The target is a STAS domain-containing protein from Betaproteobacteria.

Target sequence: MPTSAARLALLEEMTIYQAQAQKAQLLAALAATEALDLDLAAVPEIDTAGLQLLLLLKREALQQGKQLTIVGHSPNVQRVLDFCHLASVFGDPMLISAQG

Starting binder sequence: SEEETLNKYKELLKAILVMFEAFIKEPDTDKLLSLRDRIEKLIAFTIEILEEMAGGDKELKKILEFHKEVADELVKVMDKRQKEANQ

Predicted starting complex, target first:
């Protein structure tokens, strides 16, 4: 049994067309652990619905005293997070400056 | 912080408004309808998420009501643009 962080890797795009299914998946994964490592390296695209899911998940984690960390980004996901100034919300500030 | 949270939601709304600008300028009727469908779904999902997050939080409730007002205005403008495209 993991004693630190549970890990979830998403394998599909995080867009409005997957948002309801992914919302249920992410909230269930967070509910089952005290710390969640979310791996987005295989996510080819993200839109504002996907960003909303990440913000929701972060707020839920904070309210429950749980840890949420994004441990991987595809290039497109990284670009969108940088554009919306959201990388610092989910972990390492160095992801914000990867292009500089 | 509450100001940082407000700014993040403003950034997310800006992304929807960029898509709305593309809708207004789109000359192809099939693409126009596709963009409208996506904009409507994105706004509805944003409102759904804000409703779930707001609870008794006064600042998030203000953000929620602002997004509802924006949604109403966007629908009116999209209706007008579509009506003009069909004439």
């Amino acid at each position: 049994m993991p004693t630190s962080a549970a890990r979830l890797a998403l394998l599909e795009e995080m867009t409005i067309y997957q948002a309801q299914a992914q919302k249920a998946q992410l909230l269930a994964a967070l509910a089952a652990t005290e710390a969640l490592d979310l791996d987005l390296a295989a996510v080819p695209e993200i839109d504002t619905a996907g960003l909303q899911l990440l913000l929701l998940l972060k707020r839920e984690a904070l309210q429950q005293g749980k840890q949420l960390t994004i441990v991987g980004h595809s290039p497109n996901v990284q670009r969108v997070l940088d554009f919306c100034h959201l990388a610092s919300v989910f972990g390492d500030p160095m992801l914000i400056s990867a292009q500089g | 912080s509450e100001e940082e949270t407000l700014n993040k939601y403003k950034e997310l709304l800006k992304a929807i408004l960029v898509m709305f600008e593309a809708f207004i300028k789109e000359p192809d009727t099939d693409k126009l309808l596709s963009l409208r469908d996506r904009i409507e779904k994105l706004i509805a999902f944003t409102i759904e998420i804000l409703e779930e997050m707001a609870g008794g939080d006064k600042e998030l409730k203000k953000i929620l009501e602002f997004h509802k007002e924006v949604a109403d205005e966007l629908v009116k403008v999209m209706d007008k643009r579509q009506k003009e495209a069909n004439q």

All structures and effects described here come from comparing computer predictions of the complex, and none has been measured.

## Trial 1: Positions 42 and 49

In the binder variant Leu42Lys + Ile49Thr, predicted binding is far weaker than in the parent, the best design so far and here the starting sequence. On the binder's second helix, Leu42 rests against target Ile16 and Ala49, and Ile49 against target Lys23 and Leu56. The variant has no reliable placement on the target. Introducing a charge and a smaller, polar side chain probably spoils this hydrophobic packing, though the two effects cannot be separated.

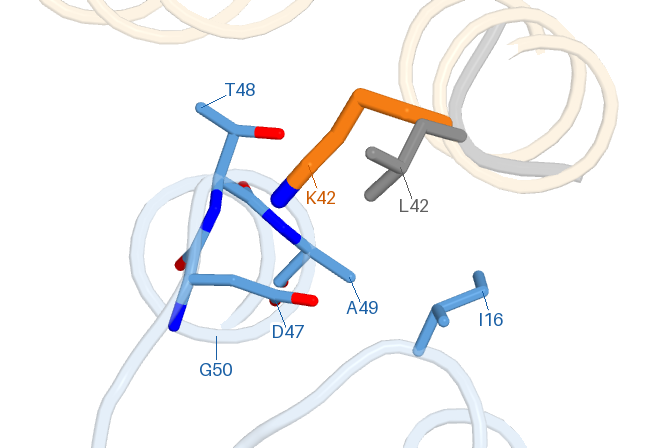
Leu42Lys overlaid on the parent's pose near target Ile16, Asp47 and Ala49, with the old side chain gray, the new one orange and target residues blue. Here and below, any dashes link polar atoms that lie close in one sampled model; the text follows the consensus of the predictions, so the two can differ.

## Trial 2: Positions 38 and 53

The Arg38Asn + Met53Trp variant is predicted to bind far worse. In the parent's second helix, Arg38 forms a salt bridge with target Asp47, while Met53 lies against target Leu56 and Arg59. Asparagine cannot supply the charge, and tryptophan may be too bulky to replace a flexible methionine. The modelled complex is too uncertain to confirm either explanation.

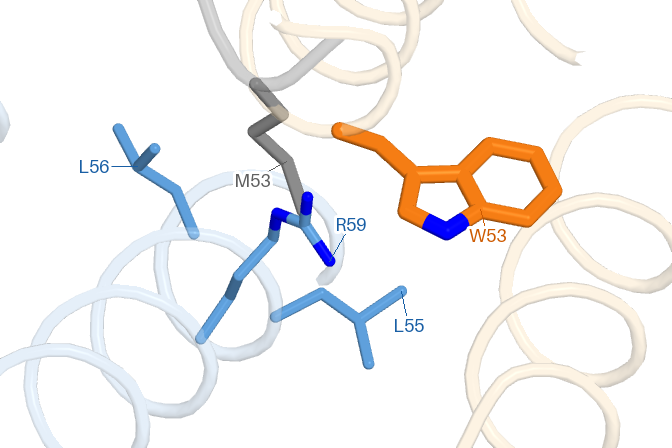
Met53Trp overlaid on the parent's pose beside target Leu55, Leu56 and Arg59.

## Trial 3: Positions 52 and 60

Glu52Asp + Leu60Gln greatly weakens predicted affinity. Binder Glu52 pairs with target Lys23, and Leu60, on the binder's third helix, touches target Arg59. Aspartate keeps the charge but is one methylene shorter, so it may fail to reach the lysine, while glutamine makes a nonpolar contact polar. No dependable pose emerges.

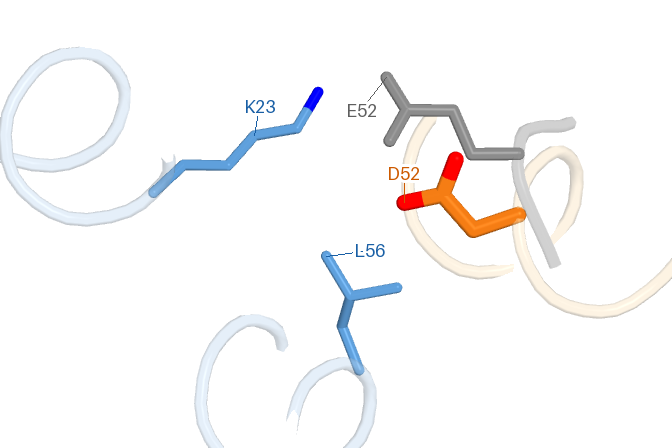
Glu52Asp superposed on the parent's pose near target Lys23 and Leu56.

## Trial 4: Positions 12 and 52

With Leu12His + Glu52Trp, computed affinity falls far below the parent's. Leu12, on the binder's first helix, normally meets target Leu51 and Gln52. Histidine brings a polar ring to that spot, and tryptophan removes the acid that pairs with target Lys23. Either could explain why the variant finds no convincing fit.

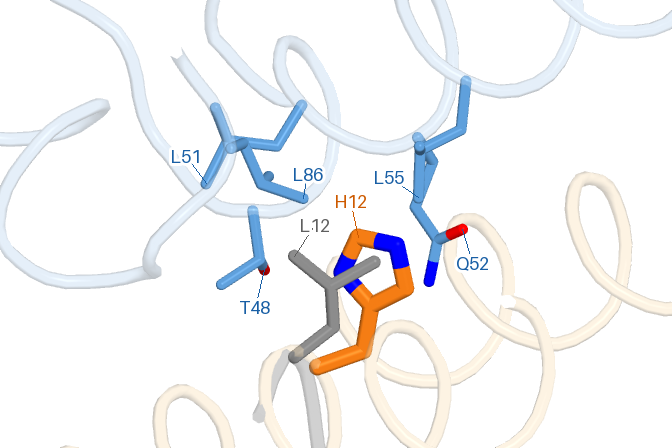
Leu12His overlaid on the parent's pose among target Thr48, Leu51, Gln52 and Leu55.

## Trial 5: Positions 8 and 12

In the Lys8Leu + Leu12Ile variant, predicted binding is far stronger, and it becomes the parent. On the first helix, Lys8 hydrogen bonds to the backbone of target His85 and touches target Leu86 and Val89. Leu8 instead settles among target Leu51, Leu55 and Leu86. Ile12 keeps target Gln52 and exchanges target Leu51 for Thr48.

Elsewhere, binder Tyr9 gains a hydrogen bond to target Gln52, and binder Met53 reaches target Leu55. Burying a leucine among leucines is a plausible source of the gain, but neither substitution is tested alone.

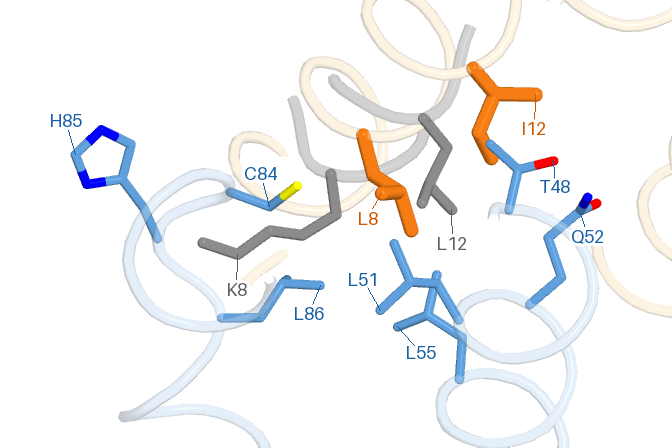
Lys8Leu + Leu12Ile with target Thr48, Leu51, Gln52, Leu55, His85 and Leu86.

## Trial 6: Positions 5 and 12

The Thr5Val + Ile12Leu variant is expected to bind worse than the new parent. Thr5, early in the first helix, only grazes target Leu55, whereas valine packs against it. Leu12 adds target Leu51 while keeping target Thr48 and Gln52. Both positions gain contact, so the contacts do not explain the decline.

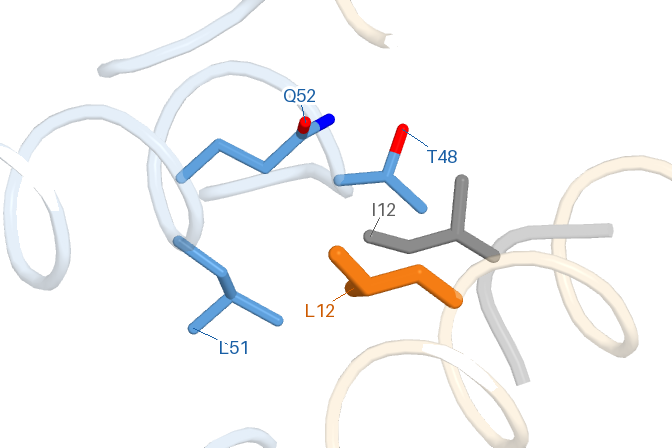
Ile12Leu beside target Thr48, Leu51 and Gln52.

## Trial 7: Positions 4, 52 and 53

Glu4Lys + Glu52Leu + Met53His sharply reduces modelled affinity. On the first helix, Lys4 preserves the hydrogen bond to target Ser88 but loses touch with target Val89. Leu52 reaches target Leu56, giving up the salt bridge to target Lys23 and a backbone hydrogen bond to target Arg59. His53 keeps methionine's neighbors but is more polar. The lost ion pair and a poorer match to the target's leucines are both likely costs.

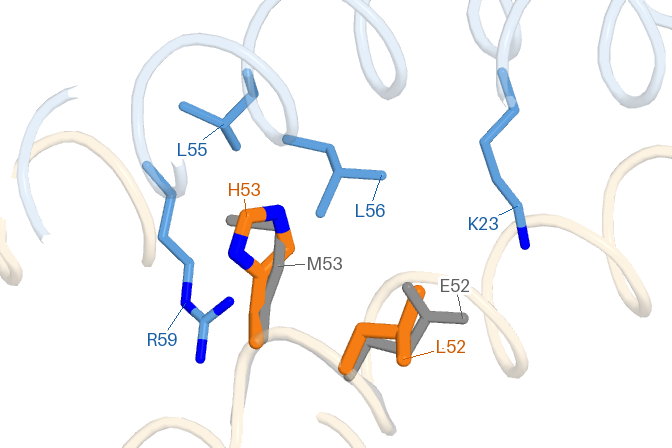
Glu52Leu + Met53His with target Lys23, Leu55, Leu56 and Arg59.

## Trial 8: Positions 8 and 42

With Leu8Lys + Leu42Gly, predicted affinity is greatly diminished. Lysine returns a charge to the vicinity of target Leu51, Leu55 and Leu86. Glycine removes the side chain covering target Ile16 and Ala49, and may also loosen the second helix. The variant cannot be placed with confidence, and each substitution's share of the loss is unknown.

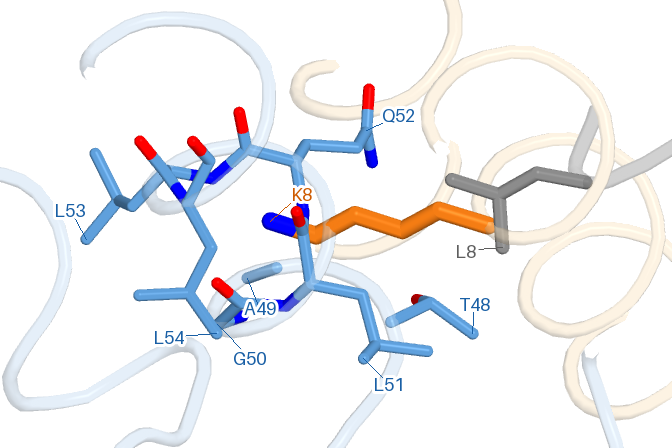
Leu8Lys superposed on the parent's pose, with the target stretch from Thr48 to Leu54.

## Trial 9: Positions 5, 8 and 53

In the Thr5Val + Leu8Gln + Met53Phe variant, computed binding is weaker than in the parent. Val5 merely brushes target Arg59, Gln8 loses target Leu51, and Phe53 keeps target Leu56 but not Leu55 or Arg59. Binder Arg38 gains a salt bridge to target Glu45, yet binder Arg38, Phe45 and Ile49 lose packing with target Ile16, Gln20 and Gln52, respectively. The thinner packing appears to outweigh the new ion pair.

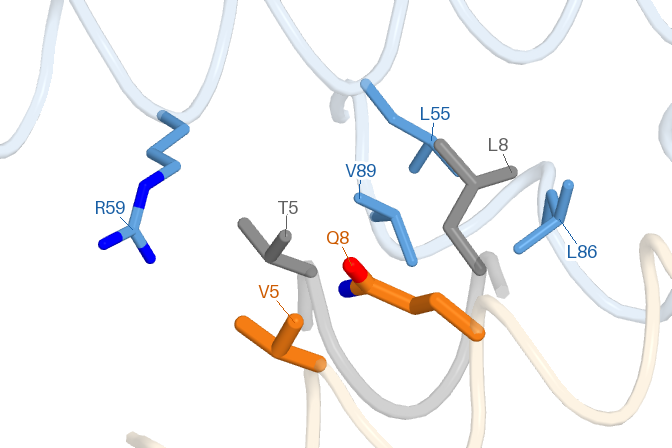
Thr5Val + Leu8Gln near target Leu55, Arg59, Leu86 and Val89, with the parent overlaid on the new pose.

## Trial 10: Positions 46 and 53

The Thr46Met + Met53Gln variant is predicted to bind much worse. Thr46, midway along the second helix, hydrogen bonds to target Gln52, and methionine is larger and lacks its hydroxyl. Glutamine at position 53 offers a polar amide to target Leu55 and Leu56. Both look like chemical mismatches, although there is no trustworthy pose to inspect.

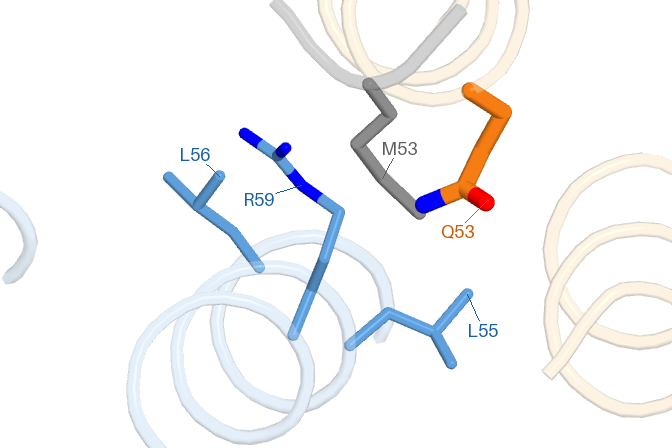
Met53Gln overlaid on the parent's pose near target Leu55, Leu56 and Arg59.

## Trial 11: Positions 45 and 48

Phe45Met + Glu48Tyr severely weakens expected affinity. From the parent's second helix, Phe45 fits among target Ile16, Ala19, Gln20, Ala49 and Leu53, while Glu48 hydrogen bonds to target Gln20 and pairs with target Lys23. Methionine probably fills that site less well than a broad aromatic ring, and tyrosine cannot replace the negative charge. The variant's position on the target remains unresolved.

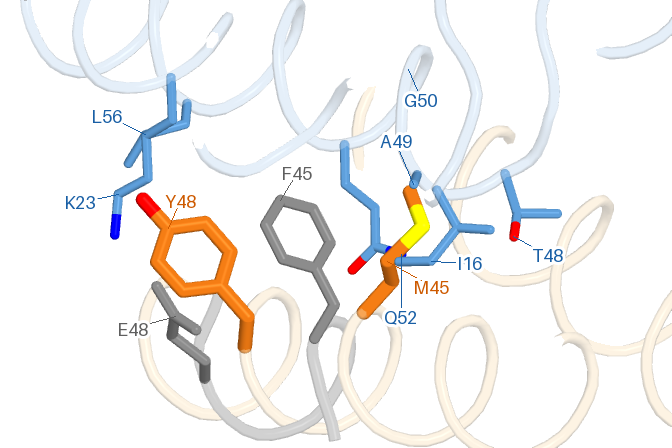
Phe45Met + Glu48Tyr superposed on the parent's pose near target Ile16, Lys23, Ala49 and Gln52.

## Trial 12: Positions 12 and 53

With Ile12Gln + Met53Gln, modelled affinity drops far below the parent's. Ile12 lies against target Thr48 and Gln52, and Met53 against target Leu55, Leu56 and Arg59. The variant yields no reliable contacts, but burying amides is costly unless they find hydrogen bond partners, which may account for the loss.

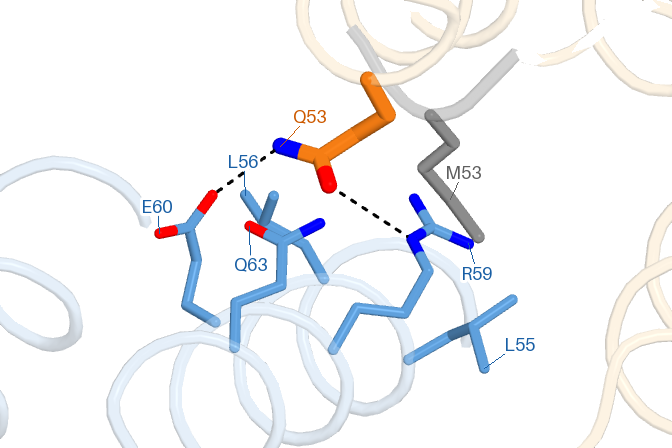
Met53Gln with target Leu55, Leu56, Arg59, Glu60 and Gln63.

## Trial 13: Positions 4 and 42

In the Glu4Trp + Leu42Tyr variant, predicted binding is stronger, and both substitutions are carried forward. Trp4 trades glutamate's contacts with target Ser88 and Val89 for packing against target Leu55. Tyr42 keeps target Ile16 and leaves target Ala49 for Asp47, to which it hydrogen bonds. Binder Leu8 exchanges target Leu86 for Gln52, and binder Arg38 loses packing with target Ile16 and Tyr17.

Tyrosine seems suited to a site where a hydrophobic residue adjoins an acid, since it offers both a ring and a hydroxyl. The gain, however, belongs to the pair.

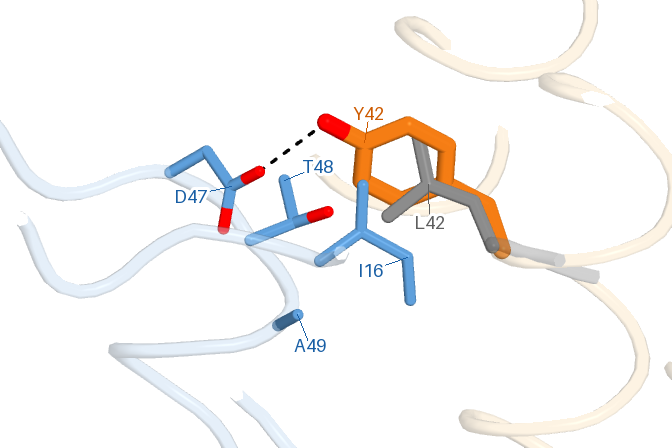
Leu42Tyr beside target Ile16, Asp47, Thr48 and Ala49.

## Trial 14: Positions 11 and 53

The Glu11Lys + Met53Phe variant is computed to bind worse. Position 11, on the first helix, only skims target Phe83 with either charge. Phe53 reproduces methionine's contacts with target Leu55, Leu56 and Arg59, including the backbone hydrogen bond to the arginine. The binder shifts, however, and its Leu8 loses target Gln52. The rigid ring may force this adjustment, but the local contacts give no clear cause.

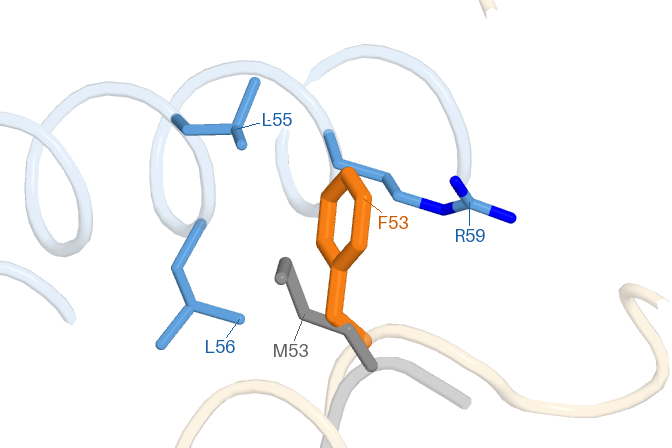
Met53Phe against target Leu55, Leu56 and Arg59.

## Trial 15: Positions 12 and 22

Ile12Leu + Ala22Gly lowers predicted affinity. Leu12 meets target Thr48 and Gln52 just as isoleucine does, and position 22 has no persistent contact with the target before or after. The contacts leave the result unexplained, though glycine may destabilize the first helix, where alanine is a good helix former.

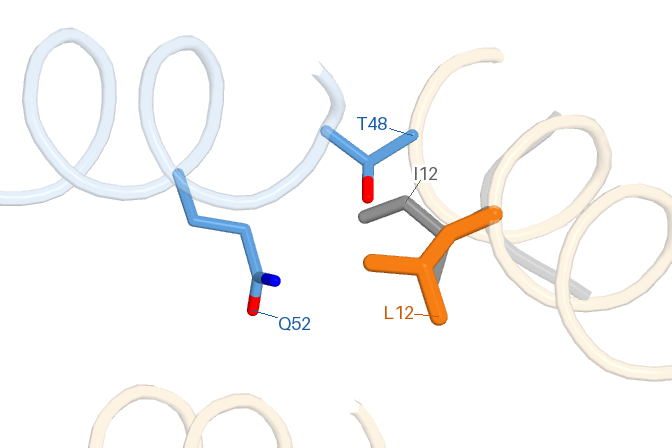
Ile12Leu with target Thr48 and Gln52.

## Trial 16: Positions 12, 35 and 69

With Ile12Leu + Leu35Lys + Glu69Lys, predicted affinity improves, and this variant becomes the parent. Leu12 adds target Leu51 to its existing partners. Positions 35 and 69, on the second and third helices, make no lasting target contact in either design. The binder nevertheless shifts: its Thr5 reaches target Lys58, its Leu8 moves from target Leu51 and Gln52 to Leu86 and Val89, and its Trp4 leaves target Leu55.

Because Ile12Leu also appears in the unfavorable trials 6 and 15, the lysines may contribute indirectly, perhaps through overall charge or helix packing. Neither is tested alone.

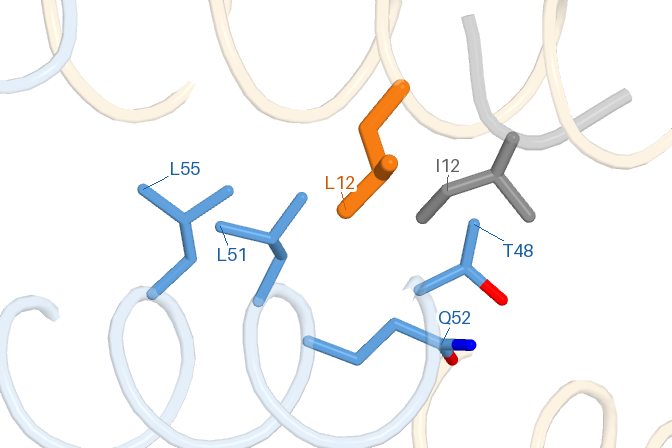
Ile12Leu near target Thr48, Leu51, Gln52 and Leu55, with the earlier binder overlaid on the new pose.

## Trial 17: Positions 8 and 42

In the Leu8Lys + Tyr42Leu variant, modelled binding is about as strong as in the parent, which is kept. Lys8 loses target Val89 but still touches target His85 and Leu86, and hydrogen bonds to the histidine's backbone. Leu42 gives up target Asp47 and regains target Ala49.

These exchanges may balance, with lysine's hydrocarbon stem standing in for leucine. The result suggests that the advantage of Leu8 depends on context, and that Gly42 is the likelier liability in trial 8.

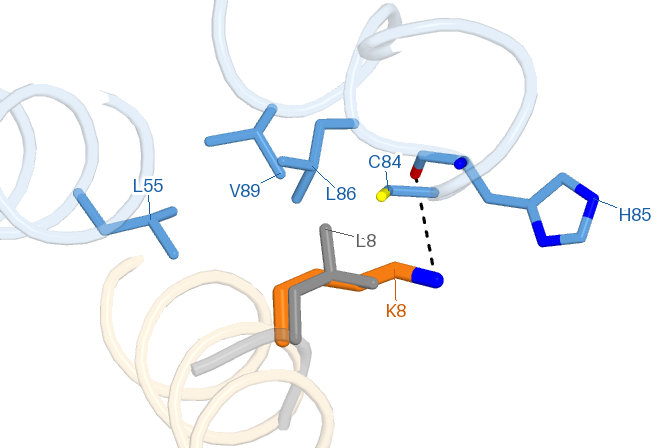
Leu8Lys among target Leu55, Cys84, His85, Leu86 and Val89.

## Trial 18: Positions 12 and 48

The Leu12Pro + Glu48Tyr variant is expected to bind far worse. Proline lacks a backbone amide hydrogen and probably distorts the first helix where Leu12 meets target Thr48, Leu51 and Gln52. Tyrosine again removes the charge that pairs with target Lys23. No well-defined complex is predicted.

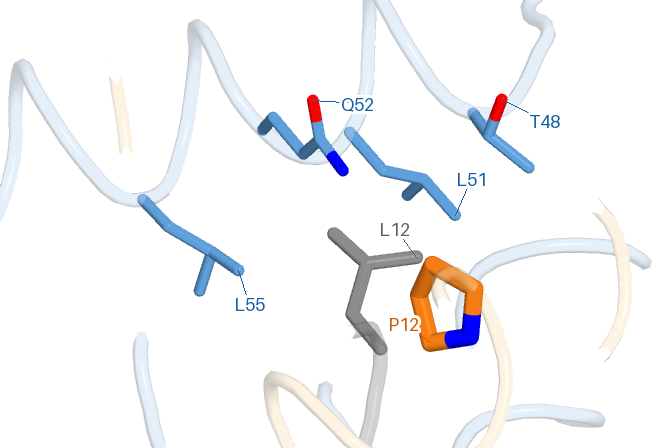
Leu12Pro overlaid on the parent's pose near target Thr48, Leu51, Gln52 and Leu55.

## Trial 19: Positions 12 and 41

Leu12Gly + Lys41Arg weakens computed affinity. Glycine forfeits leucine's packing with target Thr48, Leu51 and Gln52. On the second helix, Arg41 touches target Ile16 and Tyr17 as lysine does, and binder Asp37 gains a hydrogen bond to that tyrosine. The missing side chain and added flexibility at position 12 are the most plausible causes.

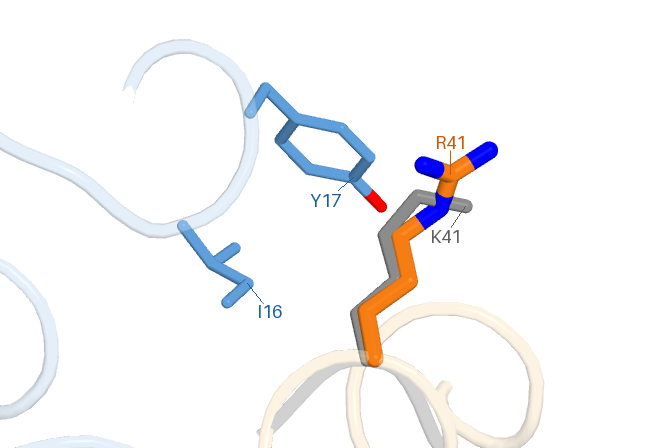
Lys41Arg beside target Ile16 and Tyr17, with the parent overlaid on the new pose.

## The resulting design

The best design is the variant from trial 16, predicted to bind far better than the starting sequence and with a confidently modelled interface. It carries Glu4Trp + Lys8Leu + Leu35Lys + Leu42Tyr + Glu69Lys, position 12 having returned to leucine.

Final binder sequence: SEEWTLNLYKELLKAILVMFEAFIKEPDTDKLLSKRDRIEKYIAFTIEILEEMAGGDKELKKILEFHKKVADELVKVMDKRQKEANQ

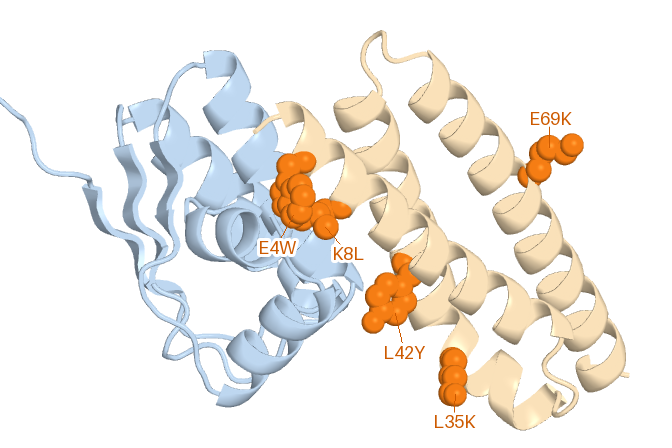
The whole final complex, with the target pale blue, the binder pale orange and side chains that differ from the start as orange spheres.

## What the target asks of a binder

The predictions favor two contacting helices with hydrophobic side chains flanked by polar partners. On the second helix, they favor keeping aromatic Phe45 in the site lined by target Ile16, Ala19, Ala49 and Leu53, with Ile49 and flexible Met53 over target Leu56. Position 42 accepts leucine or tyrosine against target Ile16. Binder Thr46 hydrogen bonds to target Gln52, and binder Glu48 and Glu52 supply long acidic side chains for target Lys23.

On the first helix, the predictions favor leucine or isoleucine at position 12, beside target Thr48 and Gln52. Position 8 suits leucine, although lysine can serve where it reaches the backbone of target His85. Binder Tyr9 covers target Leu55, and binder Trp4 ends up hydrogen bonded to target Ser88.

The disfavored variants put glycine or proline in the helices, place histidine or glutamine at position 12 or lysine at 42, or replace binder Phe45, Thr46, Glu48, Ile49, Glu52 or Met53. Every trial combines substitutions, so these preferences are inferences, and added contacts alone do not guarantee better predicted binding.